The starting design is a 68-residue helical minibinder that lays its third and fourth helices against a cyanobacterial thioredoxin, covering part of a target helix and the loops around it. All structures and binding outcomes described here are computed predictions, and none comes from an experiment.

Target sequence: MSASTFPQGRPAFEQLKSDSNKLILVEVSAPHCSSCDTLRPILHQLATEQNGNFDLVEIDMTEEPDLAIDLGIRSVPTVVLFKDGQLLEKIVGLKPKKLYIETIQKWVR

Starting binder sequence: NELEEFFAELGIDLDAYRRLPPVYQLTIEFVFRRMVRAGDLSPESLARFRDMVERFIRLEEEEEAAQQ

In silico complex, binder last:
């Protein structure tokens, strides 16, 4: 049973893009990725604390290979920032929480 | 192994596959396992699988060329 309370997969990503001009963070992961497991609660906390500033979507690359190819994902975890139908940045690898906060703030405004 | 022997039957370049980033290889393995588990090995499904693998290979080749 899924423990995630955040949208998952390409349909959720497409729905968020269609419904809003808000910043979207796409967290791309894969099975057997310990740094993905470390990053996920950090992003969940940020999404909760900054409710309304951005939406979080979770993508398992093995479930959505075509989307991973479209986004040019070469490693996991990778966080892709999207707004107004445009890919803004990719944050490759597990980074300190501060970097995610600063990057989000850059594009919210 | 079974996936790599299957690649030969599909005409997929095994050396190119082996040079892919680990997460691409993992993804290809997971998709293949799901197809086998579901019994979804029709010619159409195998063609889509082959196309997906070739797309990963092409993406890696483009990245390598950009680094030269």
């Amino acid at each position: 049973m899924s423990a995630s309370t955040f949208p998952q997969g390409r349909p959720a990503f497409e729905q968020l893009k269609s419904d809003s001009n808000k910043l979207i963070l796409v967290e791309v992961s894969a099975p057997h990725c310990s740094s993905c497991d470390t990053l996920r609660p950090i992003l969940h906390q940020l999404a909760t604390e900054q409710n309304g500033n951005f939406d979080l979507v979770e993508i398992d690359m093995t479930e959505e290979p075509d989307l991973a190819i479209d986004l040019g994902i070469r490693s996991v975890p990778t966080v892709v920032l999207f707004k107004d139908g445009q890919l803004l940045e990719k944050i490759v690898g597990l980074k300190p929480k501060k970097l995610y906060i600063e990057t989000i703030q850059k594009w919210v405004r | 192994n079974e996936l790599e022997e299957f690649f030969a039957e599909l005409g997929i370049d095994l050396d190119a596959y082996r040079r892919l980033p680990p997460v691409y290889q993992l993804t290809i393995e997971f998709v293949f396992r799901r197809m086998v588990r579901a019994g979804d090995l029709s010619p159409e499904s195998l063609a889509r699988f082959r196309d997906m693998v070739e797309r990963f290979i092409r993406l890696e080749e483009e990245e390598e060329a950009a680094q030269q």

On binder helix 3, V23, Y24 and T27 gather around target M61, and Y24 also hydrogen-bonds to the backbone of target I73. Further along, F30 rests on target P31 and T62, while R34 hydrogen-bonds to the backbone of target T62 and forms a salt bridge with target E63.

On binder helix 4, M52 and F56 cover target P65, R55 pairs with target D66 and D70, and L59 lies over target G72. The binder's E60 and its own E63 meet target R74. Each round applies substitutions to the running best binder, initially this design.

Round 1 tries P21E/F56I, and predicted binding is essentially unchanged. In a binder loop, E21 gains a salt bridge with target R74, which proline only grazed. F56 spanned target M61, P65 and I69, whereas the smaller isoleucine reaches only I69. The new charge pair may offset the lost hydrophobic packing, or both effects may be small. Neither substitution is kept.

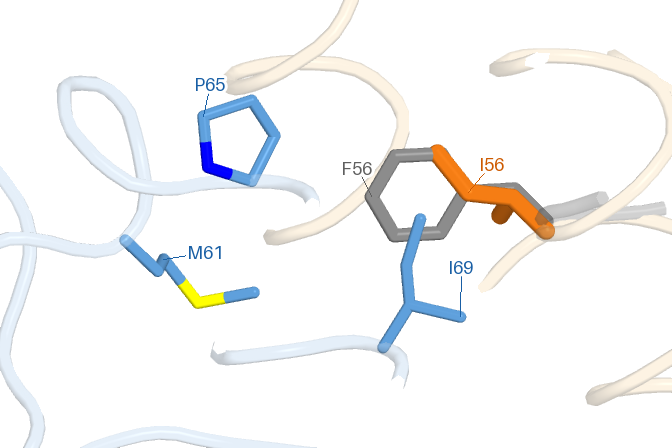
F56I beside target M61, P65 and I69, with the old side chain in gray, the new one in orange and target residues in blue. Throughout, dashed lines are the polar contacts of just the one model drawn; the discussion ignores those that don't recur across predictions.

Round 2, V31T/F56E, underperforms by a wide margin in silico. The variant cannot be placed reliably on the target, so its contacts are unknown. Binder V31 only brushed target T62 and P65, while F56 covered a nonpolar patch. Putting a carboxylate against that patch is the likelier problem, since burying an unpaired charge is costly.

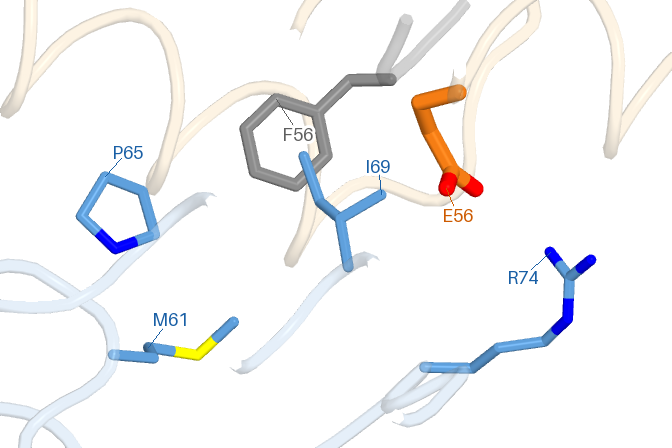
F56E with target M61, P65, I69 and R74.

With L26A/F30M in round 3, the binder is predicted to bind more weakly. Alanine gives up leucine's light contact with target A30, P31 and H32, and methionine keeps target T62 but loses P31. The salt bridge from binder R34 also goes. Together the substitutions seem to leave the target's P31 loop less well covered.

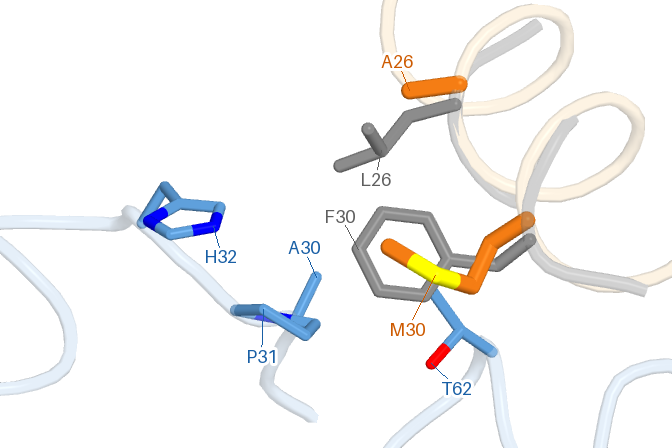
L26A/F30M near target A30, P31, H32 and T62.

Round 4 brings T27Y/F30L, which underperforms in silico. Y27 reaches target A68 and I69 and hydrogen-bonds to the backbone of target I73, but the binder now sits differently, with L30 on target P65 instead of P31 and T62. The tyrosine may be too large for the space threonine occupied, so that its new contacts come at the expense of the original arrangement.

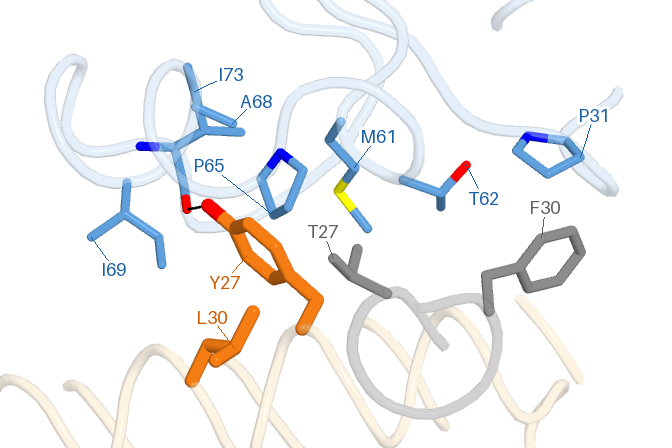
T27Y/F30L among target P31, M61, T62, P65, A68, I69 and I73.

In round 5, V23W/F56I is predicted to bind more weakly. Tryptophan keeps valine's contacts with target M61 and V76 and extends to target A30, C33 and S75. However, I56 again holds only target I69, and binder T27 comes off target M61. A larger footprint at position 23 apparently does not make up for looser packing in the middle of the site.

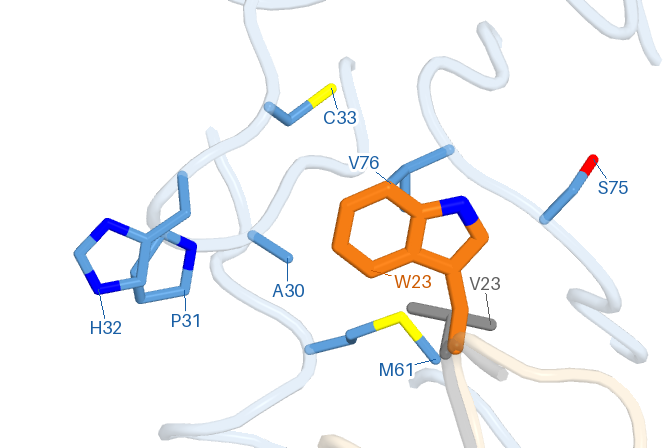
V23W beside target A30 to C33, M61, S75 and V76.

The round 6 variant, F30L/R34L, underperforms badly in silico. L30 retains target T62 but not P31. L34 has no lasting contact with the target, where arginine supplied a backbone hydrogen bond and a salt bridge. Leucine can form neither interaction, which plausibly accounts for much of the drop. The starting design is still the running best.

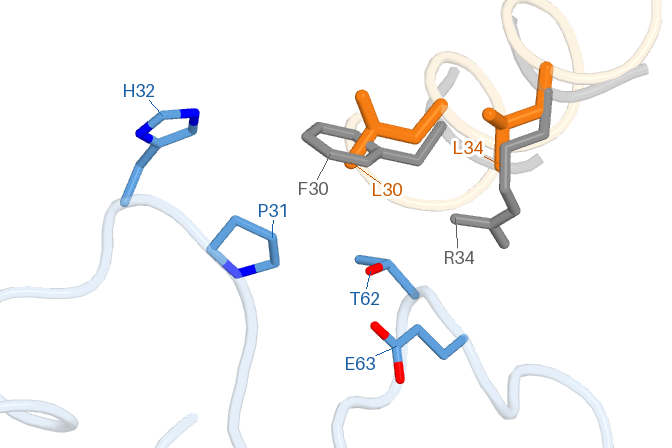
F30L/R34L with target P31, H32, T62 and E63.

Round 7 tests Y24N/E60D, and the variant is predicted to bind more tightly. N24 only skims target M61, I73 and R74, against which tyrosine sat firmly, while D60 preserves the salt bridge to target R74. Meanwhile binder P21 settles onto target R74, and V23 onto target S75. Removing the bulky ring may let these neighbors approach, though the two substitutions are not tested apart. Both are carried forward.

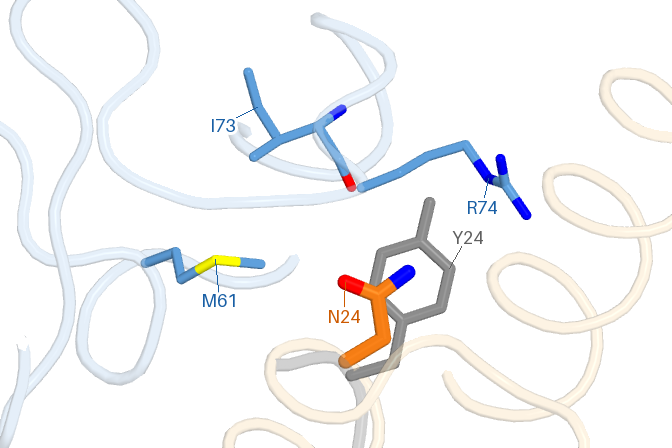
Y24N next to target M61, I73 and R74.

For L26N/R34L, in round 8, predicted binding is far weaker than for the running best. Neither new side chain holds on to the target. The hydrogen bond to the backbone of target T62 disappears, and binder T27 and F30 lose target P65 and P31, respectively. Taken with round 6, this suggests that R34 helps seat helix 3 as a whole.

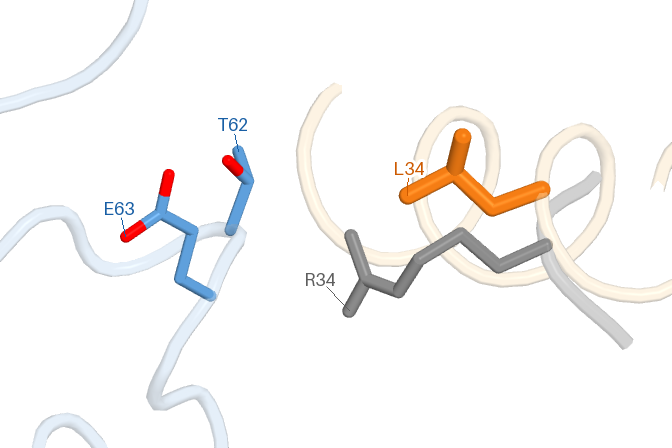
R34L beside target T62 and E63.

Round 9, P21D/E63D, underperforms heavily in silico. Binder D63 stays against target R74 and adds a salt bridge to it, but D21 makes only glancing contact where proline had packed against that arginine. The proline's ring, or the rigidity it gives the loop, may be worth more than another charge pair.

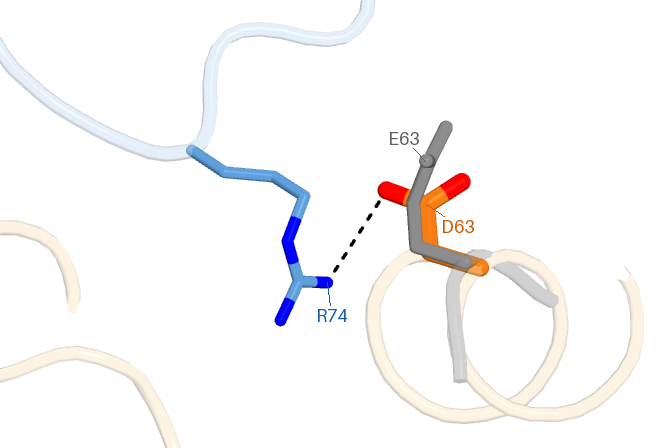
Binder E63D beside target R74.

In round 10, T27L/F30H is predicted to bind much more weakly. No dependable bound structure emerges, so only the old contacts offer clues. Leucine may crowd the spot where threonine fitted among target M61, T62 and P65, and histidine puts a more polar ring where phenylalanine met target P31.

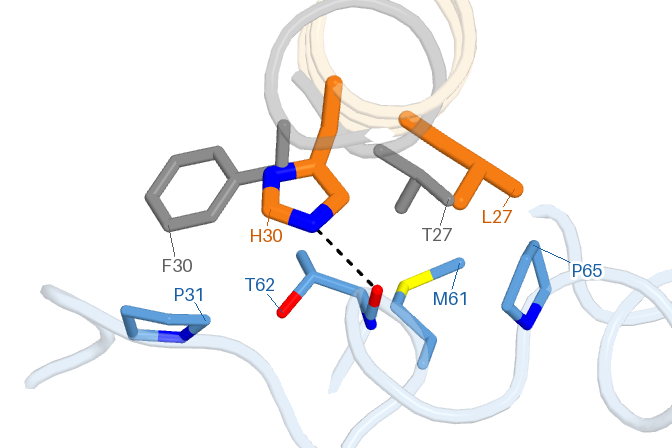
T27L/F30H with target P31, M61, T62 and P65.

Round 11 combines F30M/D60R and underperforms in silico. This time methionine keeps both target P31 and T62. At position 60, however, the salt bridge gives way to a positive charge close to target R74. Repulsion is a reasonable explanation, and a new bridge from binder E63 to the same arginine does not rescue the variant.

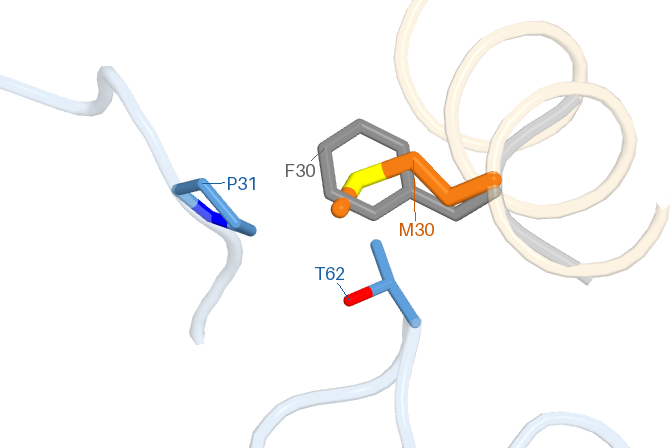
F30M against target P31 and T62.

F30R/E64G, in round 12, performs on a par with the running best in silico. R30 still lies on target P31 and T62, perhaps using its aliphatic stem in place of the ring, and binder R34 regains its bridge to target E63. Position 64 hardly reaches target R74 before or after. The interface is largely preserved, and the round 7 design stays.

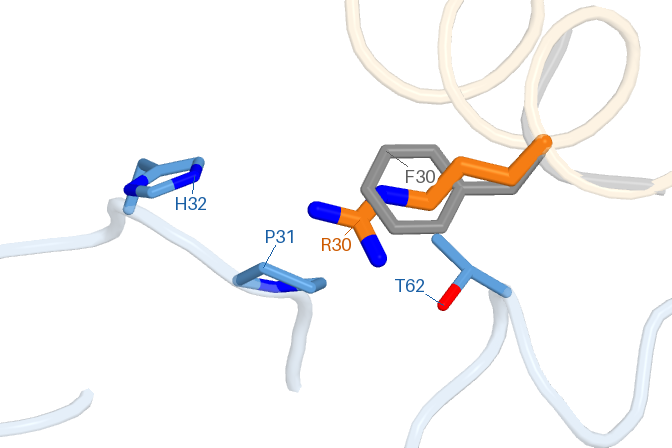
F30R near target P31, H32 and T62.

Round 13 introduces D60E/E64Q, which outperforms the running best in silico. The contacts of these residues do not explain the gain: either acid at position 60 bridges to target R74, and position 64 remains marginal. Glutamate's longer reach or less crowding of negative charge on helix 4 might contribute. Both substitutions are kept, and in this design binder N24 hydrogen-bonds to the backbone of target I73.

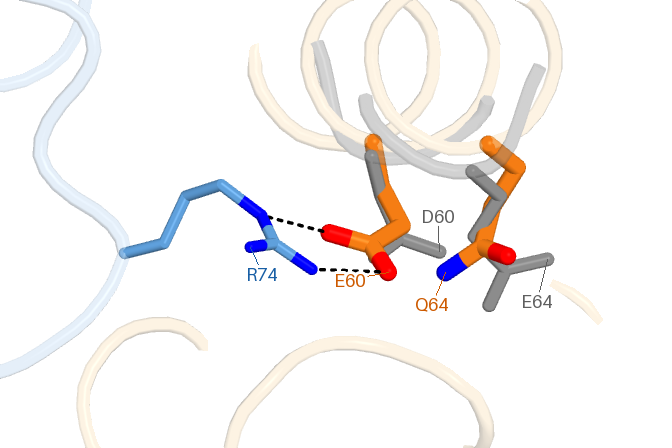
D60E/E64Q beside target R74.

With N24Y/I28V in round 14, the design is predicted to bind far more weakly. Tyrosine keeps the hydrogen bond to target I73 and adds packing against target M61, I73 and R74, yet binder P21 loses its hold on R74. Position 28 has no stable target contact in either form. This mirrors round 7 and suggests that the ring obstructs a closer fit of the neighboring loop.

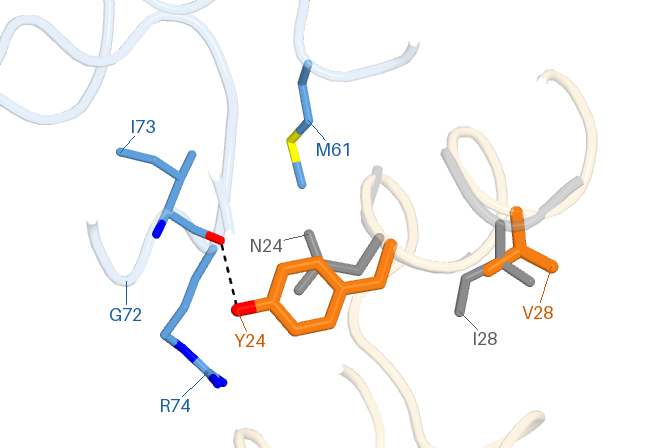
N24Y/I28V with target M61, G72, I73 and R74.

Round 15, R34T/E60D, underperforms in silico. Threonine appears too short to replace arginine's hydrogen bond to the backbone of target T62, and binder F30 slips off target P31, as in round 8. D60 keeps the bridge to target R74, but it also undoes part of round 13, so either substitution could contribute.

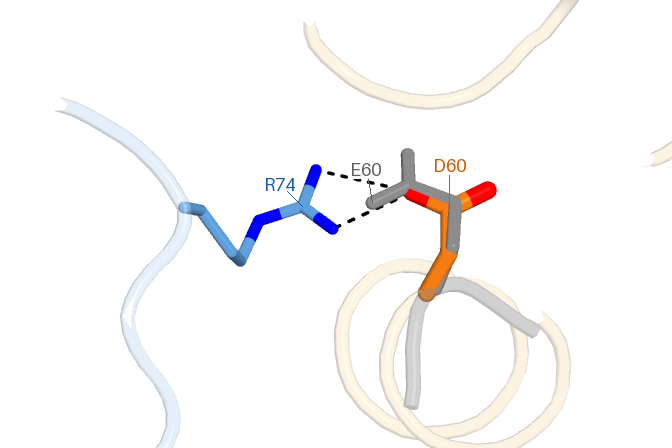
E60D next to target R74.

In round 16, F6L/E63A is predicted to bind more tightly. Binder A63 still touches target R74 despite its small size, and L59 now packs against that arginine too. Position 6, on helix 1, makes no sustained target contact before or after. Trimming the glutamate may give target R74 a snugger nonpolar surface, although an indirect effect of F6L is also possible. This variant becomes the running best.

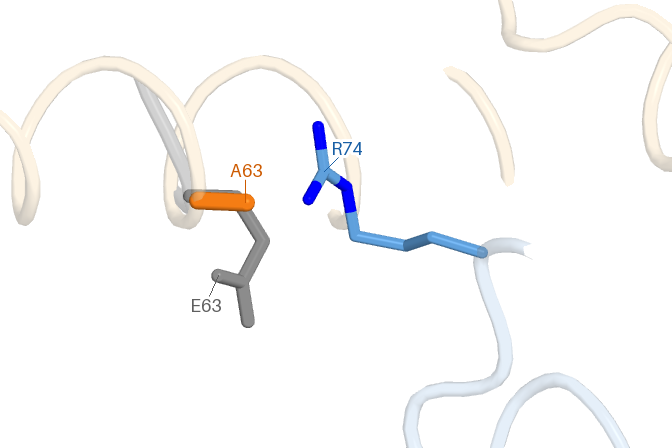
Binder E63A beside target R74.

Round 17 tries N24D/M52I, and it underperforms sharply in silico. I52 rests on target P65 as methionine did, but D24 loses the hydrogen bond to the backbone of target I73, and binder A63 leaves target R74. Aspartate lacks asparagine's amide donor, which would matter if the partner is a backbone carbonyl. A new salt bridge between binder R48 and target D66 does not compensate.

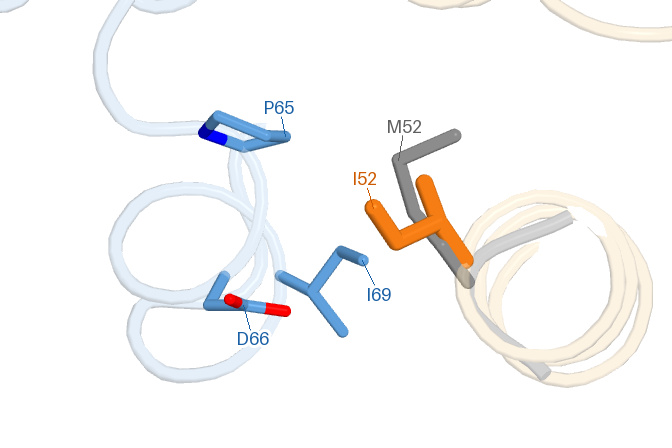
M52I near target P65, D66 and I69.

For N24Y/F30V, in round 18, much weaker binding is predicted. Y24 makes the same contacts as in round 14 and binder P21 again parts from target R74, now with V23 also leaving target S75. The short V30 keeps target T62 but misses P31. Both ends of the helix 3 contact surface probably suffer.

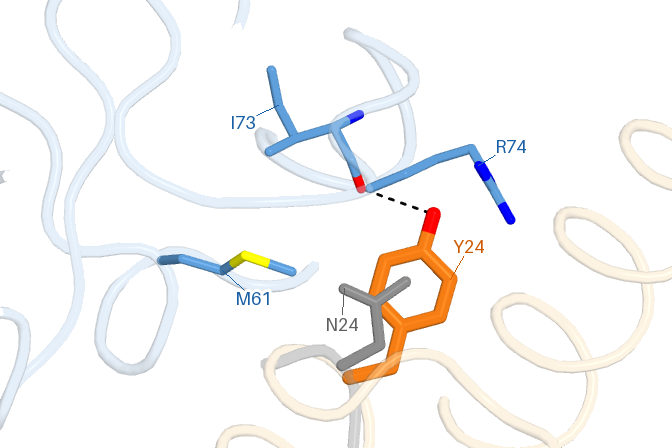
N24Y beside target M61, I73 and R74.

Round 19, T27D/F30L, greatly underperforms the running best in silico. Its placement on the target is too uncertain to assign contacts. Aspartate would bring a charge between the nonpolar target M61 and P65, and leucine at position 30 failed to hold target P31 in earlier rounds, so both substitutions are suspect.

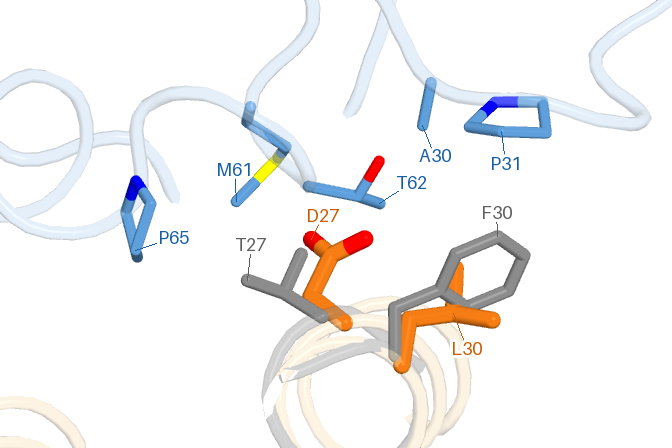
T27D/F30L, laid onto the earlier design's pose, with target A30, P31, M61, T62 and P65.

The best design overall is the one from round 16, which is predicted to bind far more tightly than the start and has a confidently modelled interface. It carries F6L/Y24N/E63A/E64Q, position 60 having returned to glutamate.

Final binder sequence: NELEELFAELGIDLDAYRRLPPVNQLTIEFVFRRMVRAGDLSPESLARFRDMVERFIRLEEEAQAAQQ

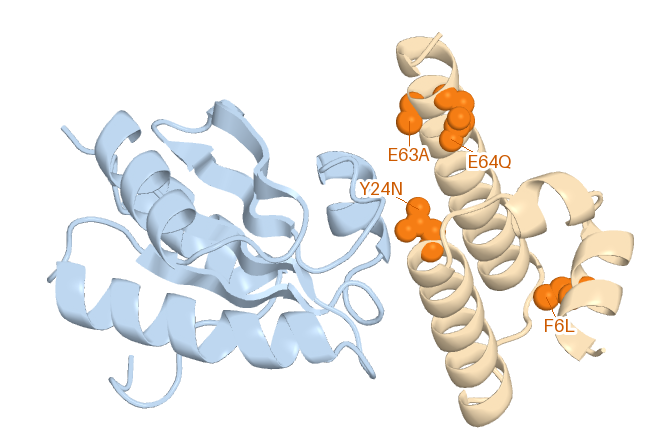
The final complex, with the target in pale blue, the binder in pale orange and side chains that differ from the start as orange spheres.

Because the substitutions come in pairs, preferences at single positions are inferences. In the middle of the site, the predictions favor uncharged, closely fitting cover for target M61, P65 and I69. That means compact V23 and T27 on binder helix 3, and hydrophobic M52 and F56 on helix 4. Variants with a larger residue at 27, or an acid at 27 or 56, all fare worse. Position 30 seems to need a side chain that spans target P31 and T62, as phenylalanine does, with arginine apparently tolerated.

Around that center, the predictions favor well-placed polar groups: a small, neutral N24 for the backbone of target I73, and a long, positive R34 for target T62 and E63. Binder R55 pairs with target D66 but is never varied. Target R74 is best served by an acid at binder position 60, with nonpolar P21, L59 and A63 around it. The changes to avoid are tyrosine or aspartate at 24, a shorter uncharged residue at 34, a positive charge at 60, and extra contacts or salt bridges that come at the cost of neighboring packing.